# A minibinder against carbon monoxide dehydrogenase

The target is carbon monoxide dehydrogenase from Chloroflexota.

Target sequence: MKPELRILSLPCINSLEILLDFVYQRVIDSSLRNVWASITDPCVVEVHLPGQASVTKTGDKKYRVSFKISVGFFRPTVNINVHLSGIVNQASVDIEVTGKSMGAAVCGVGTIVIAPTDVGLTNLEINAEVQSSGLLNNVDDSKIKTATAEFIDAYLSKVETV

Starting binder: SKYKLSKIDYFGLDIRRKNSDNIIKYLKSKIKNLPKGLSKEDKQHNKDMFMFLAYLFEVLKEEGPSKKNYKKYKKIVELSKELWLESLKQ

Computed backbone of the complex, before any changes:
């Protein structure tokens, strides 16, 4: 099933709204093993996420993630439900996410692919379909993509420091 | 990235311009259609939304917007507070 078809089954998705394509690529100054753990190991995810992060297993390859971000002096809570599937160890994983913060909701379905580079670093690619609702319906799609990429950049930069 | 002051300024500009009426409509709809049995997480999100919008309103007061913009922003804060308080009655 294509990612865009699976996203239509998620509870926060409105089939009348346009799905946003999200594409991200980065070479990470860390080993394949370390990058893979930062995606698939809940203990590693919990360490790299900001502010009082917790990752709780809610089922087979299903997790609830809670953390706080800083917006000025305010520290809102972010909650994300994650479902991993199609796991090829140290190579690829399919991901379904639903996230909420401050009256905004995001749903996403996609694939993360990693591979070693010639010099022992790790190439990471994300291809996903996303849809937002609530307060985020009043924000341009390009700004949502930029915010998502900035969050991913910050997360992966922490992976490089360990 | 998400921690930069530019995100606060961006939301402030959106609220002050074309999105105020849409946000009011959204909040009124959420209050009217408030589901039964809200989770602890959903109640926290309503609280966070109120606190963020109240903070943003204080920032916008420092920039000196017009009197009619103040009326809309005050309405947004009041509705977000009402939503949070109504969610606590669950």
């Amino acid at each position: 099933m294509k990612p865009e078809l699976r996203i239509l089954s998620l509870p926060c998705i409105n089939s009348l709204e346009i799905l946003l394509d999200f594409v991200y690529q980065r070479v990470i100054d860390s080993s394949l093993r370390n990058v893979w753990a930062s995606i698939t190991d809940p203990c590693v995810v919990e360490v790299h996420l900001p502010g009082q992060a917790s990752v709780t297993k809610t089922g087979d390859k299903k997790y609830r993630v809670s953390f706080k971000i800083s917006v000025g002096f305010f520290r809102p809570t972010v909650n994300i439900n994650v479902h991993l599937s199609g796991i090829v160890n140290q190579a690829s994983v399919d991901i379904e996410v639903t996230g909420k913060s401050m009256g905004a909701a995001v749903c996403g379905v996609g694939t993360i692919v990693i591979a070693p580079t010639d010099v022992g670093l790790t190439n990471l690619e994300i291809n996903a379909e996303v849809q937002s609702s609530g307060l985020l319906n009043n924000v341009d799609d390009s700004k949502i993509k930029t915010a998502t990429a900035e969050f991913i950049d910050a997360y992966l930069s922490k992976v490089e420091t360990v | 990235s998400k921690y930069k002051l530019s995100k606060i300024d961006y939301f402030g500009l959106d609220i002050r311009r074309k999105n105020s009426d849409n946000i009011i409509k959204y909040l009124k709809s959420k209050i009217k259609n408030l589901p039964k049995g809200l989770s602890k997480e959903d109640k926290q999100h309503n609280k966070d939304m109120f606190m963020f919008l109240a903070y943003l309103f204080e920032v916008l007061k420092e920039e000196g917007p017009s009197k009619k913009n103040y009326k809309k922003y005050k309405k947004i804060v009041e509705l977000s507070k009402e939503l949070w308080l109504e969610s606590l009655k669950q």

All structures and effects on binding described here come from computation, not experiment.

## The binder's second helix and target Met102

We begin with Asn22Asp/Phe52Tyr. Binder Asn22 grazes target Asn138, while Phe52 rests against target Phe74 and Met102. The predicted call is greatly reduced binding, so the starting sequence remains the working design. No reliable pose emerges. A hydroxyl may be costly to bury among these nonpolar side chains, but the new charge at position 22 could also contribute.

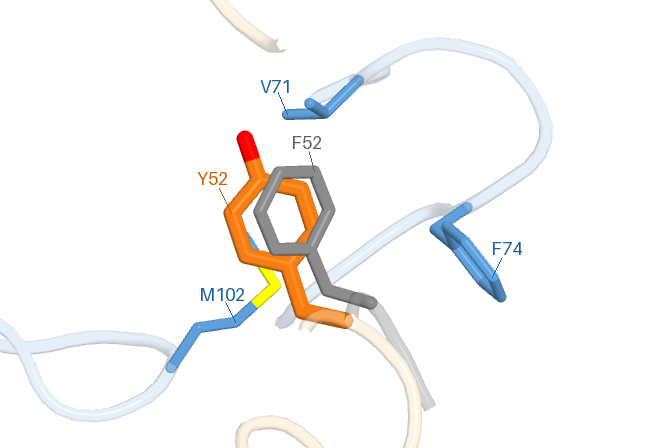
Phe52Tyr, with the old side chain in gray, the new in orange, and target Val71, Phe74 and Met102 in blue. Here and below, any dashes link polar atoms that lie close in one sampled model; some don't hold up in repeat predictions, and the text doesn't count them.

In His45Asp/Phe52Leu/Asn69Ser, the outgoing histidine hydrogen-bonds to target Asn79 and touches Lys100, the phenylalanine meets target Phe74 and Met102, and the asparagine has no stable partner. This variant is expected to leave the binder better able to bind, and becomes the working design. In a shifted pose, binder Asp45 hydrogen-bonds to the backbone of target Met102 and Gly103, and Leu52 keeps the Met102 contact. A carboxylate suits backbone NH groups, which may explain the gain, although no substitution is tested alone.

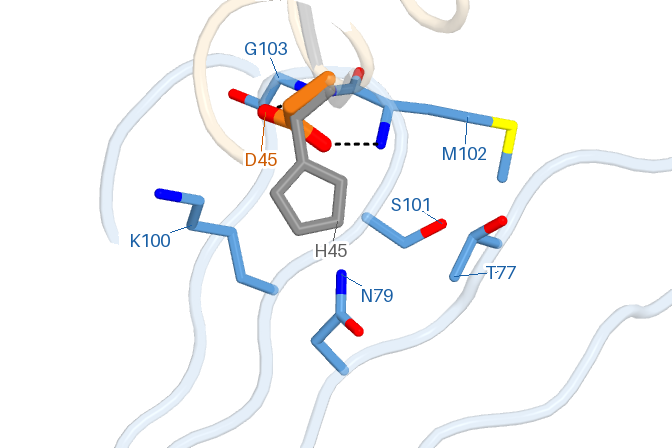
His45Asp beside target Asn79, Lys100, Ser101, Met102 and Gly103.

Glu41Pro/Asp45Leu/Met51Gln changes that aspartate, a glutamate salt-bridged to target Arg64, and a methionine lying on target Phe74. The modelled hold on the target is much weaker, and the candidate is dropped. It cannot be placed with confidence, plausibly because proline cannot form the salt bridge and a leucine side chain cannot accept hydrogen bonds.

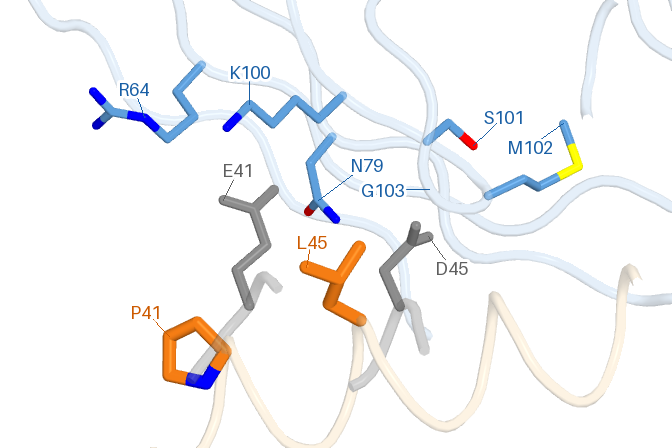
Asp45Leu and Glu41Pro with target Arg64, Lys100, Met102 and Gly103.

## The target loop from Gly134 to Val139

Next comes Asn19Thr/Tyr26Leu/Ser29Asp. Binder Asn19 hydrogen-bonds to the backbone of target Asn138, Tyr26 covers target Gly134, and Ser29 makes no lasting contact. The predicted outcome is a loss of affinity, so the working design stands. The pose shifts, with the leucine touching target Gly134 and Leu135, and the threonine meeting Asn138 without the hydrogen bond. That missing bond may be part of the cost.

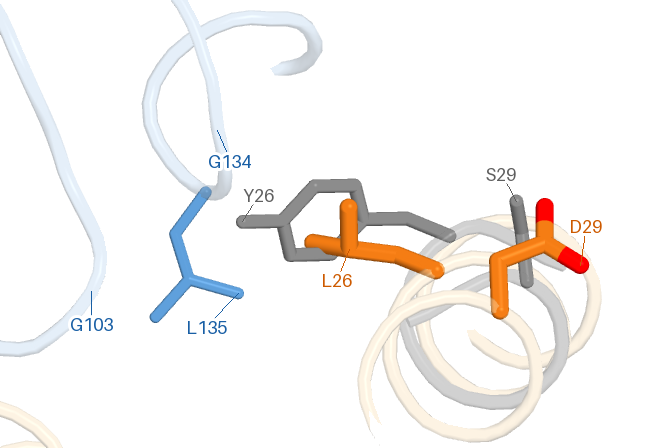
Tyr26Leu and Ser29Asp with target Gly103, Gly134 and Leu135.

Asn19Val/Ile23Leu/Met49His replaces the same asparagine, an isoleucine against target Leu135 and Asn138, and a methionine against target Met102 and Gly103. In predicted binding, the advantage goes to the working design by a wide margin. As the pose moves, the valine only brushes Asn138, the leucine retains Leu135, and the histidine reaches Met102, Gly103 and Leu135. A polar ring may suit this greasy patch poorly, and valine offers no side-chain hydrogen bond.

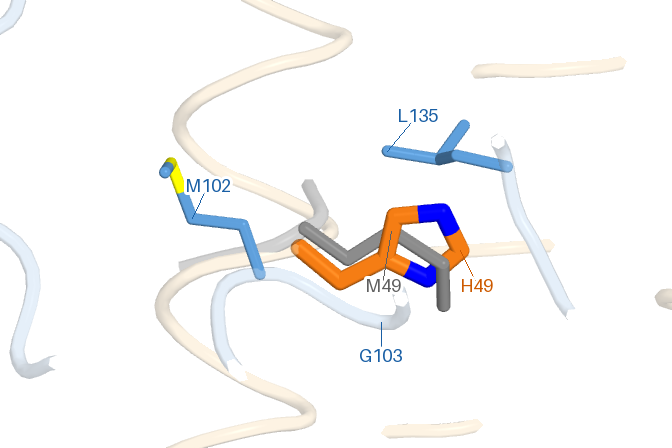
Met49His beside target Met102, Gly103 and Leu135.

## The surface around target Val71, Phe74 and Pro76

Consider Phe11Ser/Asn22Tyr/Asp48Gly. Binder Phe11 skims target Leu136 and Val139, and Asn22 skims target Asn138. Binder Asp48 lies against target Pro76 and Met102 and hydrogen-bonds to the Thr77 backbone. The prediction is sharply reduced binding, and nothing is kept. No dependable pose is found. Glycine removes the carboxylate and tends to loosen helices, either of which could matter.

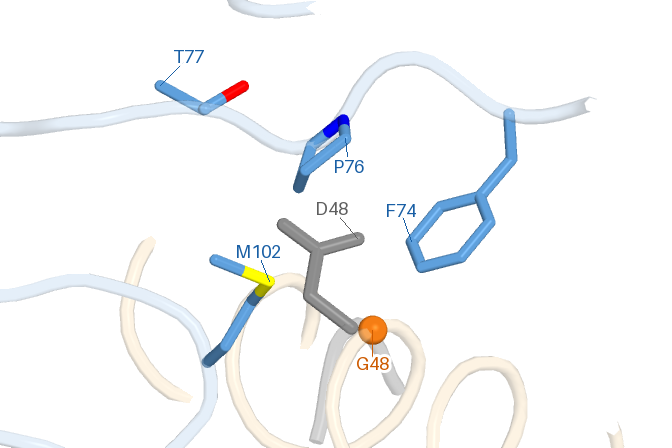
Asp48Gly, laid onto the earlier pose, with target Phe74, Pro76, Thr77 and Met102.

Tyr10Trp/Tyr55Ser alters two binder tyrosines, the first without a steady partner and the second resting on target Gly72 and Phe73. The variant is expected to be far less able to bind and is set aside. Its placement is uncertain. Serine probably gives up useful aromatic packing, though the bulkier tryptophan may also interfere.

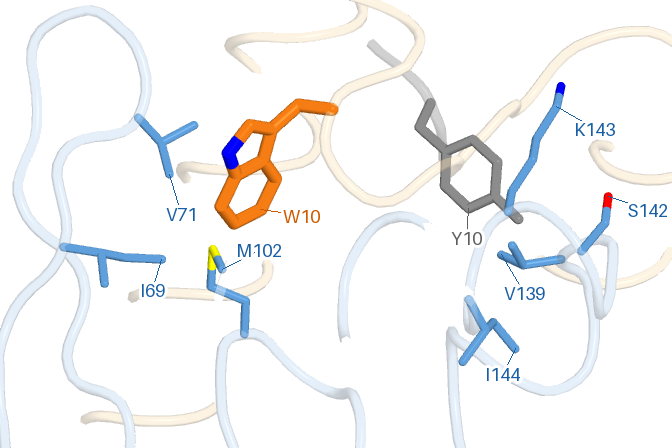
Tyr10Trp, laid onto the earlier pose, with target Ile69, Val71, Val139 and Lys143.

In Phe11Val/Leu52Ala/Leu53Phe, the outgoing Leu52 sits on target Met102, while Phe11 lightly touches target Leu136 and Val139, and Leu53 grazes target Leu135. The computed hold is much weaker, leaving the working design unchanged. There is no trustworthy pose to inspect, but alanine may be too short to cover Met102.

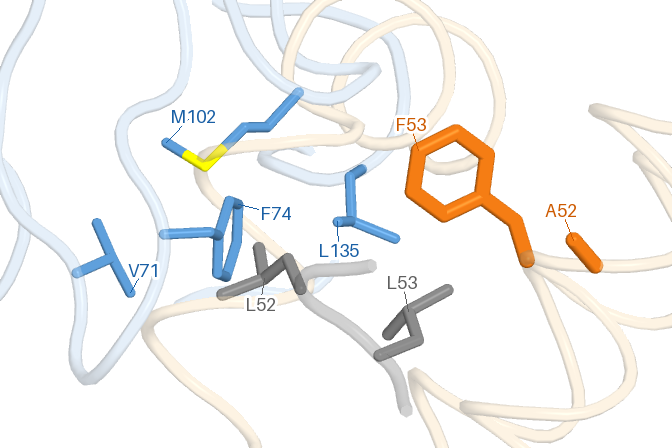
Leu52Ala and Leu53Phe, laid onto the earlier pose, with target Val71, Phe74, Met102 and Leu135.

Lys7Tyr/Leu53Phe pairs the same change near target Leu135 with replacement of a lysine that has no stable contact. The predicted outcome is a gain of affinity, and both substitutions enter the working design. Binder Phe53 now presses against Leu135, while Tyr7 only brushes target Ile69 and Met102. The pose shifts, taking binder Ile23 off Leu135 and bringing binder Tyr3 against target Pro50 and Phe151, with a hydrogen bond to the backbone of target His48. The added nonpolar packing may account for the gain. Phe53 is evidently tolerable, which suggests that its companions hurt the previous candidate.

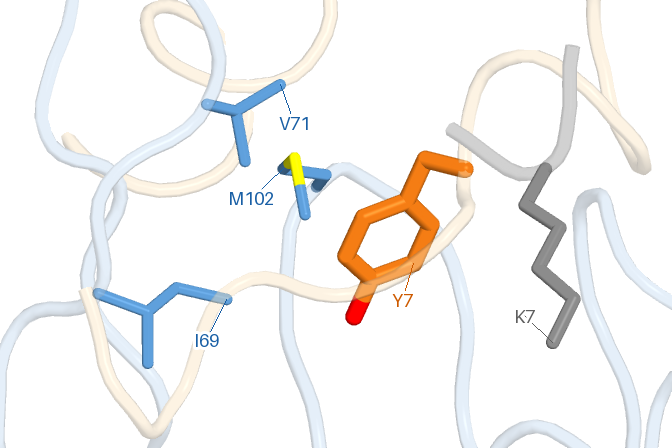
Lys7Tyr, with the old binder laid onto the new pose, near target Ile69, Val71 and Met102.

Leu13Lys/Leu52Tyr/Phe53Met changes a leucine just reaching target Lys143 and the two residues lying on target Met102 and Leu135. The predicted advantage in binding stays with the working design. The tyrosine spans target Val71, Phe74 and Met102, but the methionine hardly reaches Leu135 and the lysine finds no partner. Looser packing on Leu135 may outweigh the new contacts, or the hydroxyl at position 52 may again be unwelcome.

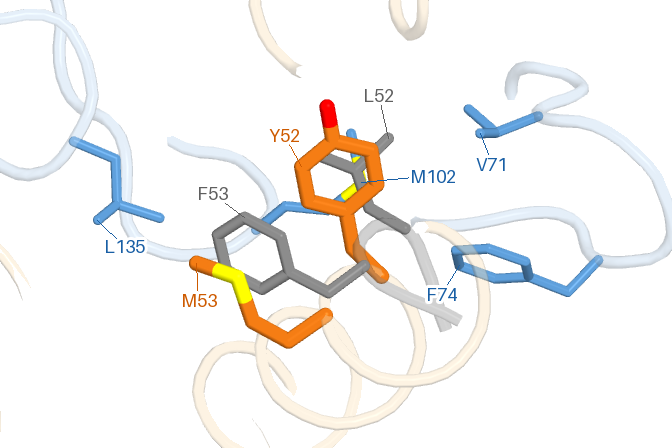
Leu52Tyr and Phe53Met with target Val71, Phe74, Met102 and Leu135.

## The binder's amino-terminal region and the charged edges

Tyr7Lys/Asn19Thr replaces a tyrosine grazing target Ile69 and Met102 and an asparagine resting on target Asn138. The predicted call is reduced binding, so neither change is kept. The threonine still meets Asn138, the lysine has no steady contact, and binder Tyr3 lets go of target His48, Phe151 and Tyr155. Losing these contacts without replacement may explain the decline.

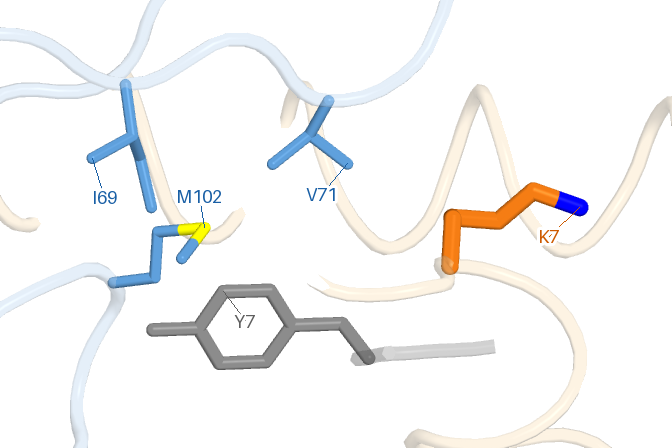
Tyr7Lys near target Ile69, Val71 and Met102.

Tyr3Lys/Tyr7Lys/Tyr10Lys removes the lightly engaged Tyr7 and two other binder rings. Tyr3 bonds to target His48 and lies among Pro50, Phe151, Ala154 and Tyr155, while Tyr10 rests on target Lys143 and Thr146. The variant is expected to be much less able to bind and is discarded. In the shifted pose, binder Lys3 and Lys10 lack partners and Lys7 skims target Glu150. Binder Phe11 and Ile15 gain contacts, but Ser6 loses its hydrogen bond to Glu150, and Lys18 approaches target Lys143. Lost aromatic packing and repulsion between like charges probably both contribute.

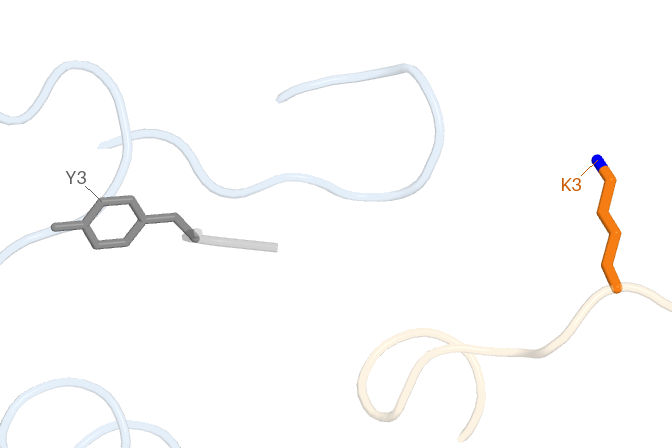
Tyr3Lys, with the old binder laid onto the new pose and no target residue near enough to draw.

In Lys4Asp/Tyr26Val/Glu41Asp, the original lysine has no lasting contact, the tyrosine covers target Gly134 and Leu135, and the glutamate pairs with target Arg64. The modelled hold is weaker, and the working design stays. Binder Asp41 preserves the salt bridge, but Val26 scarcely reaches Leu135 and Met51 leaves target Phe73. Valine seems too small to replace a flat ring lying over the loop.

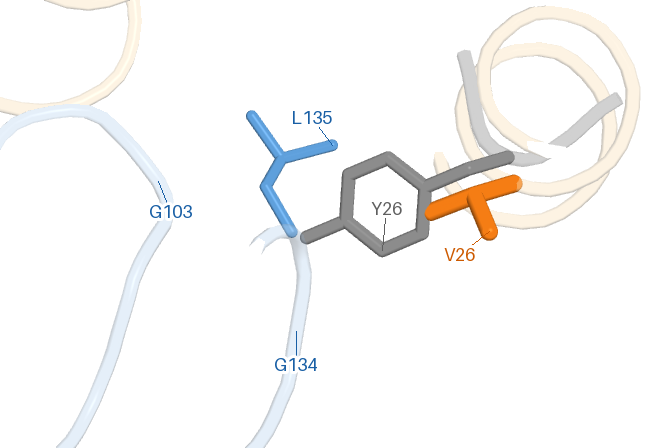
Tyr26Val beside target Gly103, Gly134 and Leu135.

Tyr7Leu/Asn19Thr/Asp42Gln revisits the tyrosine near target Ile69 and the asparagine on target Asn138, and changes an aspartate salt-bridged to target Lys100. The predicted outcome is a large loss of affinity, so the candidate is rejected. It yields no convincing pose. Neutral glutamine cannot supply the charge pairing, a plausible cause that these combined changes do not isolate.

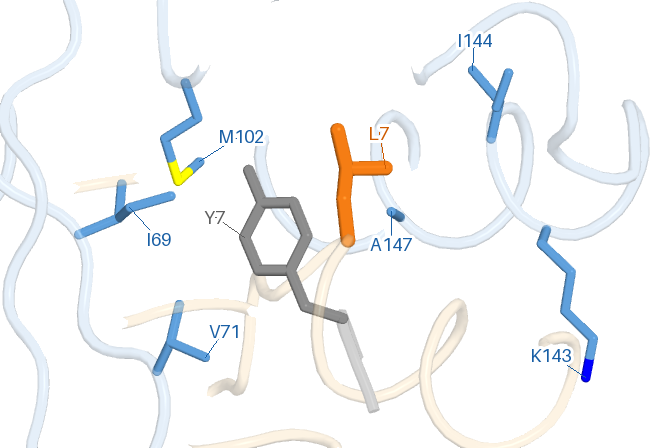
Tyr7Leu with target Ile69, Val71, Met102 and Lys143.

Tyr3Val/Met49Tyr/Met51Leu exchanges the ring beside target Pro50 and Phe151, the methionine on target Met102, Gly103 and Leu135, and the methionine on target Phe73 and Phe74. Predicted binding strongly favors the working design. The variant cannot be positioned reliably. Valine may lack the ring's reach, and the flexible methionines may fit where their replacements do not.

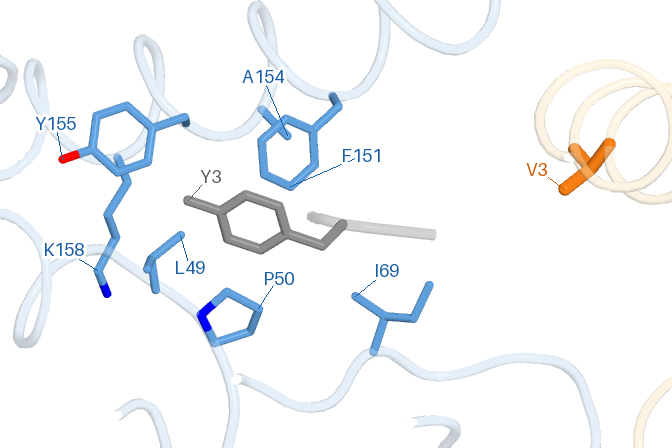
Tyr3Val, laid onto the earlier pose, with target Pro50, Phe151, Ala154 and Tyr155.

Tyr3Asp/Asn22Leu/Asp42Glu alters that same ring, the asparagine grazing target Asn138, and the partner of target Lys100. Binding is predicted to fall steeply, and none of these is carried forward. Binder Asp3 has no stable contact, Leu22 still only grazes Asn138, and Glu42 brushes Lys100 without a salt bridge. Binder Ser6 also loses its bond to target Glu150. Removing the ring probably hurts, and side-chain length may matter alongside charge at position 42.

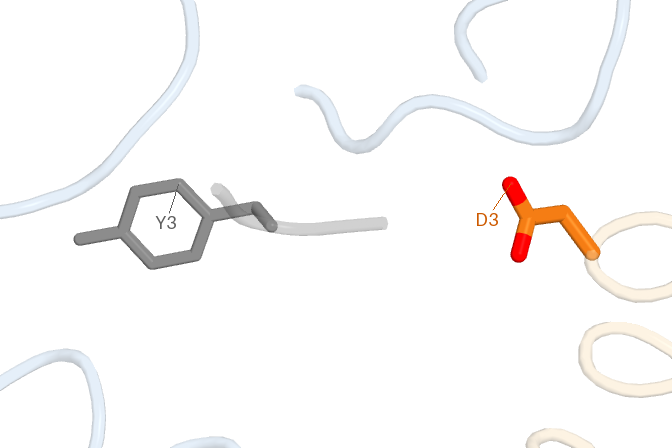
Tyr3Asp, with the old binder laid onto the new pose and no target residue within drawing range.

Lys4Asn/Ser6Thr changes a lysine with no steady partner and the serine hydrogen-bonded to target Glu150. The variant is expected to be far less able to bind, so the working design is retained. The binder adopts a different pose in which neither new residue holds a contact. The lost bond may contribute, but the contacts do not explain so large an effect.

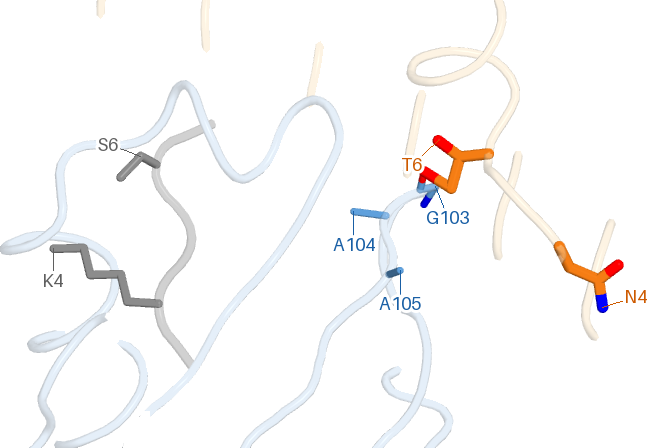
Ser6Thr and Lys4Asn, with the old binder laid onto the new pose, near target Gly103, Ala104 and Ala105.

In Tyr7Lys/Gly12Ser/Lys18Asp, the outgoing tyrosine brushes target Ile69 and Met102, while the glycine and lysine have no lasting contacts. The modelled hold is much stronger, and this becomes the working design. Binder Asp18 forms a salt bridge with target Lys143, Lys7 skims target Glu150, and Ser12 has no partner. The pose shifts, seating binder Phe11 on target Lys143 and Ala147 and binder Ile15 on target Val139, while Tyr3 leaves target His48, Pro50 and Phe151. The triple-lysine candidate makes similar Phe11 and Ile15 contacts but puts a positive charge beside Lys143, so the charge reversal is a likely contributor, though it is not isolated.

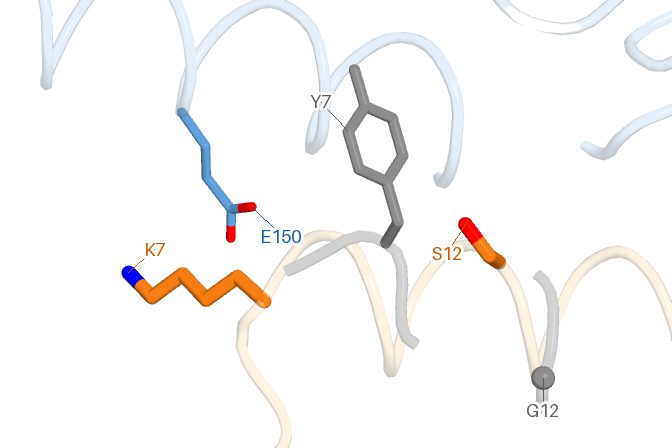
Tyr7Lys and Gly12Ser, with the old binder laid onto the new pose, and target Glu150.

## The interface as a whole

This working design is the best overall, with a confidently modelled interface and far better predicted binding than the start. It carries Gly12Ser/Lys18Asp/His45Asp/Phe52Leu/Leu53Phe/Asn69Ser, with position 7 back at lysine.

Final binder: SKYKLSKIDYFSLDIRRDNSDNIIKYLKSKIKNLPKGLSKEDKQDNKDMFMLFAYLFEVLKEEGPSKKSYKKYKKIVELSKELWLESLKQ

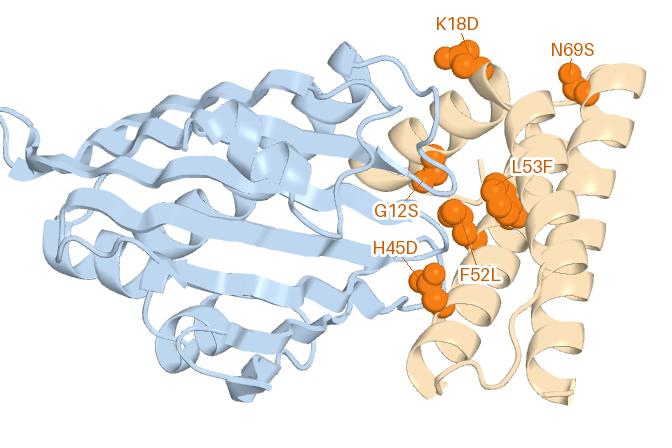
The final complex, with the target in pale blue, the binder in pale orange, and side chains that differ from the start as orange spheres.

The predictions favor a nonpolar center bordered by well-placed acids. Binder Met49 and Leu52 cover target Met102, while binder Ile23, Tyr26, Met49 and Phe53 gather around target Leu135. Binder Met51 meets target Phe74, Tyr55 meets target Val71 and Gly72, and binder Phe11 and Ile15 extend the packing toward target Ala147 and Val139.

Among the binder's acids, Asp18, Glu41 and Asp42 pair with target Lys143, Arg64 and Lys100, respectively. Binder Asp45 bonds to the target backbone at Met102 and Gly103, and Asp48 does so at Thr77.

Because substitutions come in groups, each positional preference is an inference. With that caution, the predictions favor keeping these acids, Asn19, a medium-sized nonpolar residue at binder position 52, and aromatic rings at 3, 11, 26, 53 and 55, although the partners of Tyr3 depend on the pose. They disfavor shrinking those rings, putting polar groups at positions 49 and 52, and presenting lysine at position 18 to target Lys143.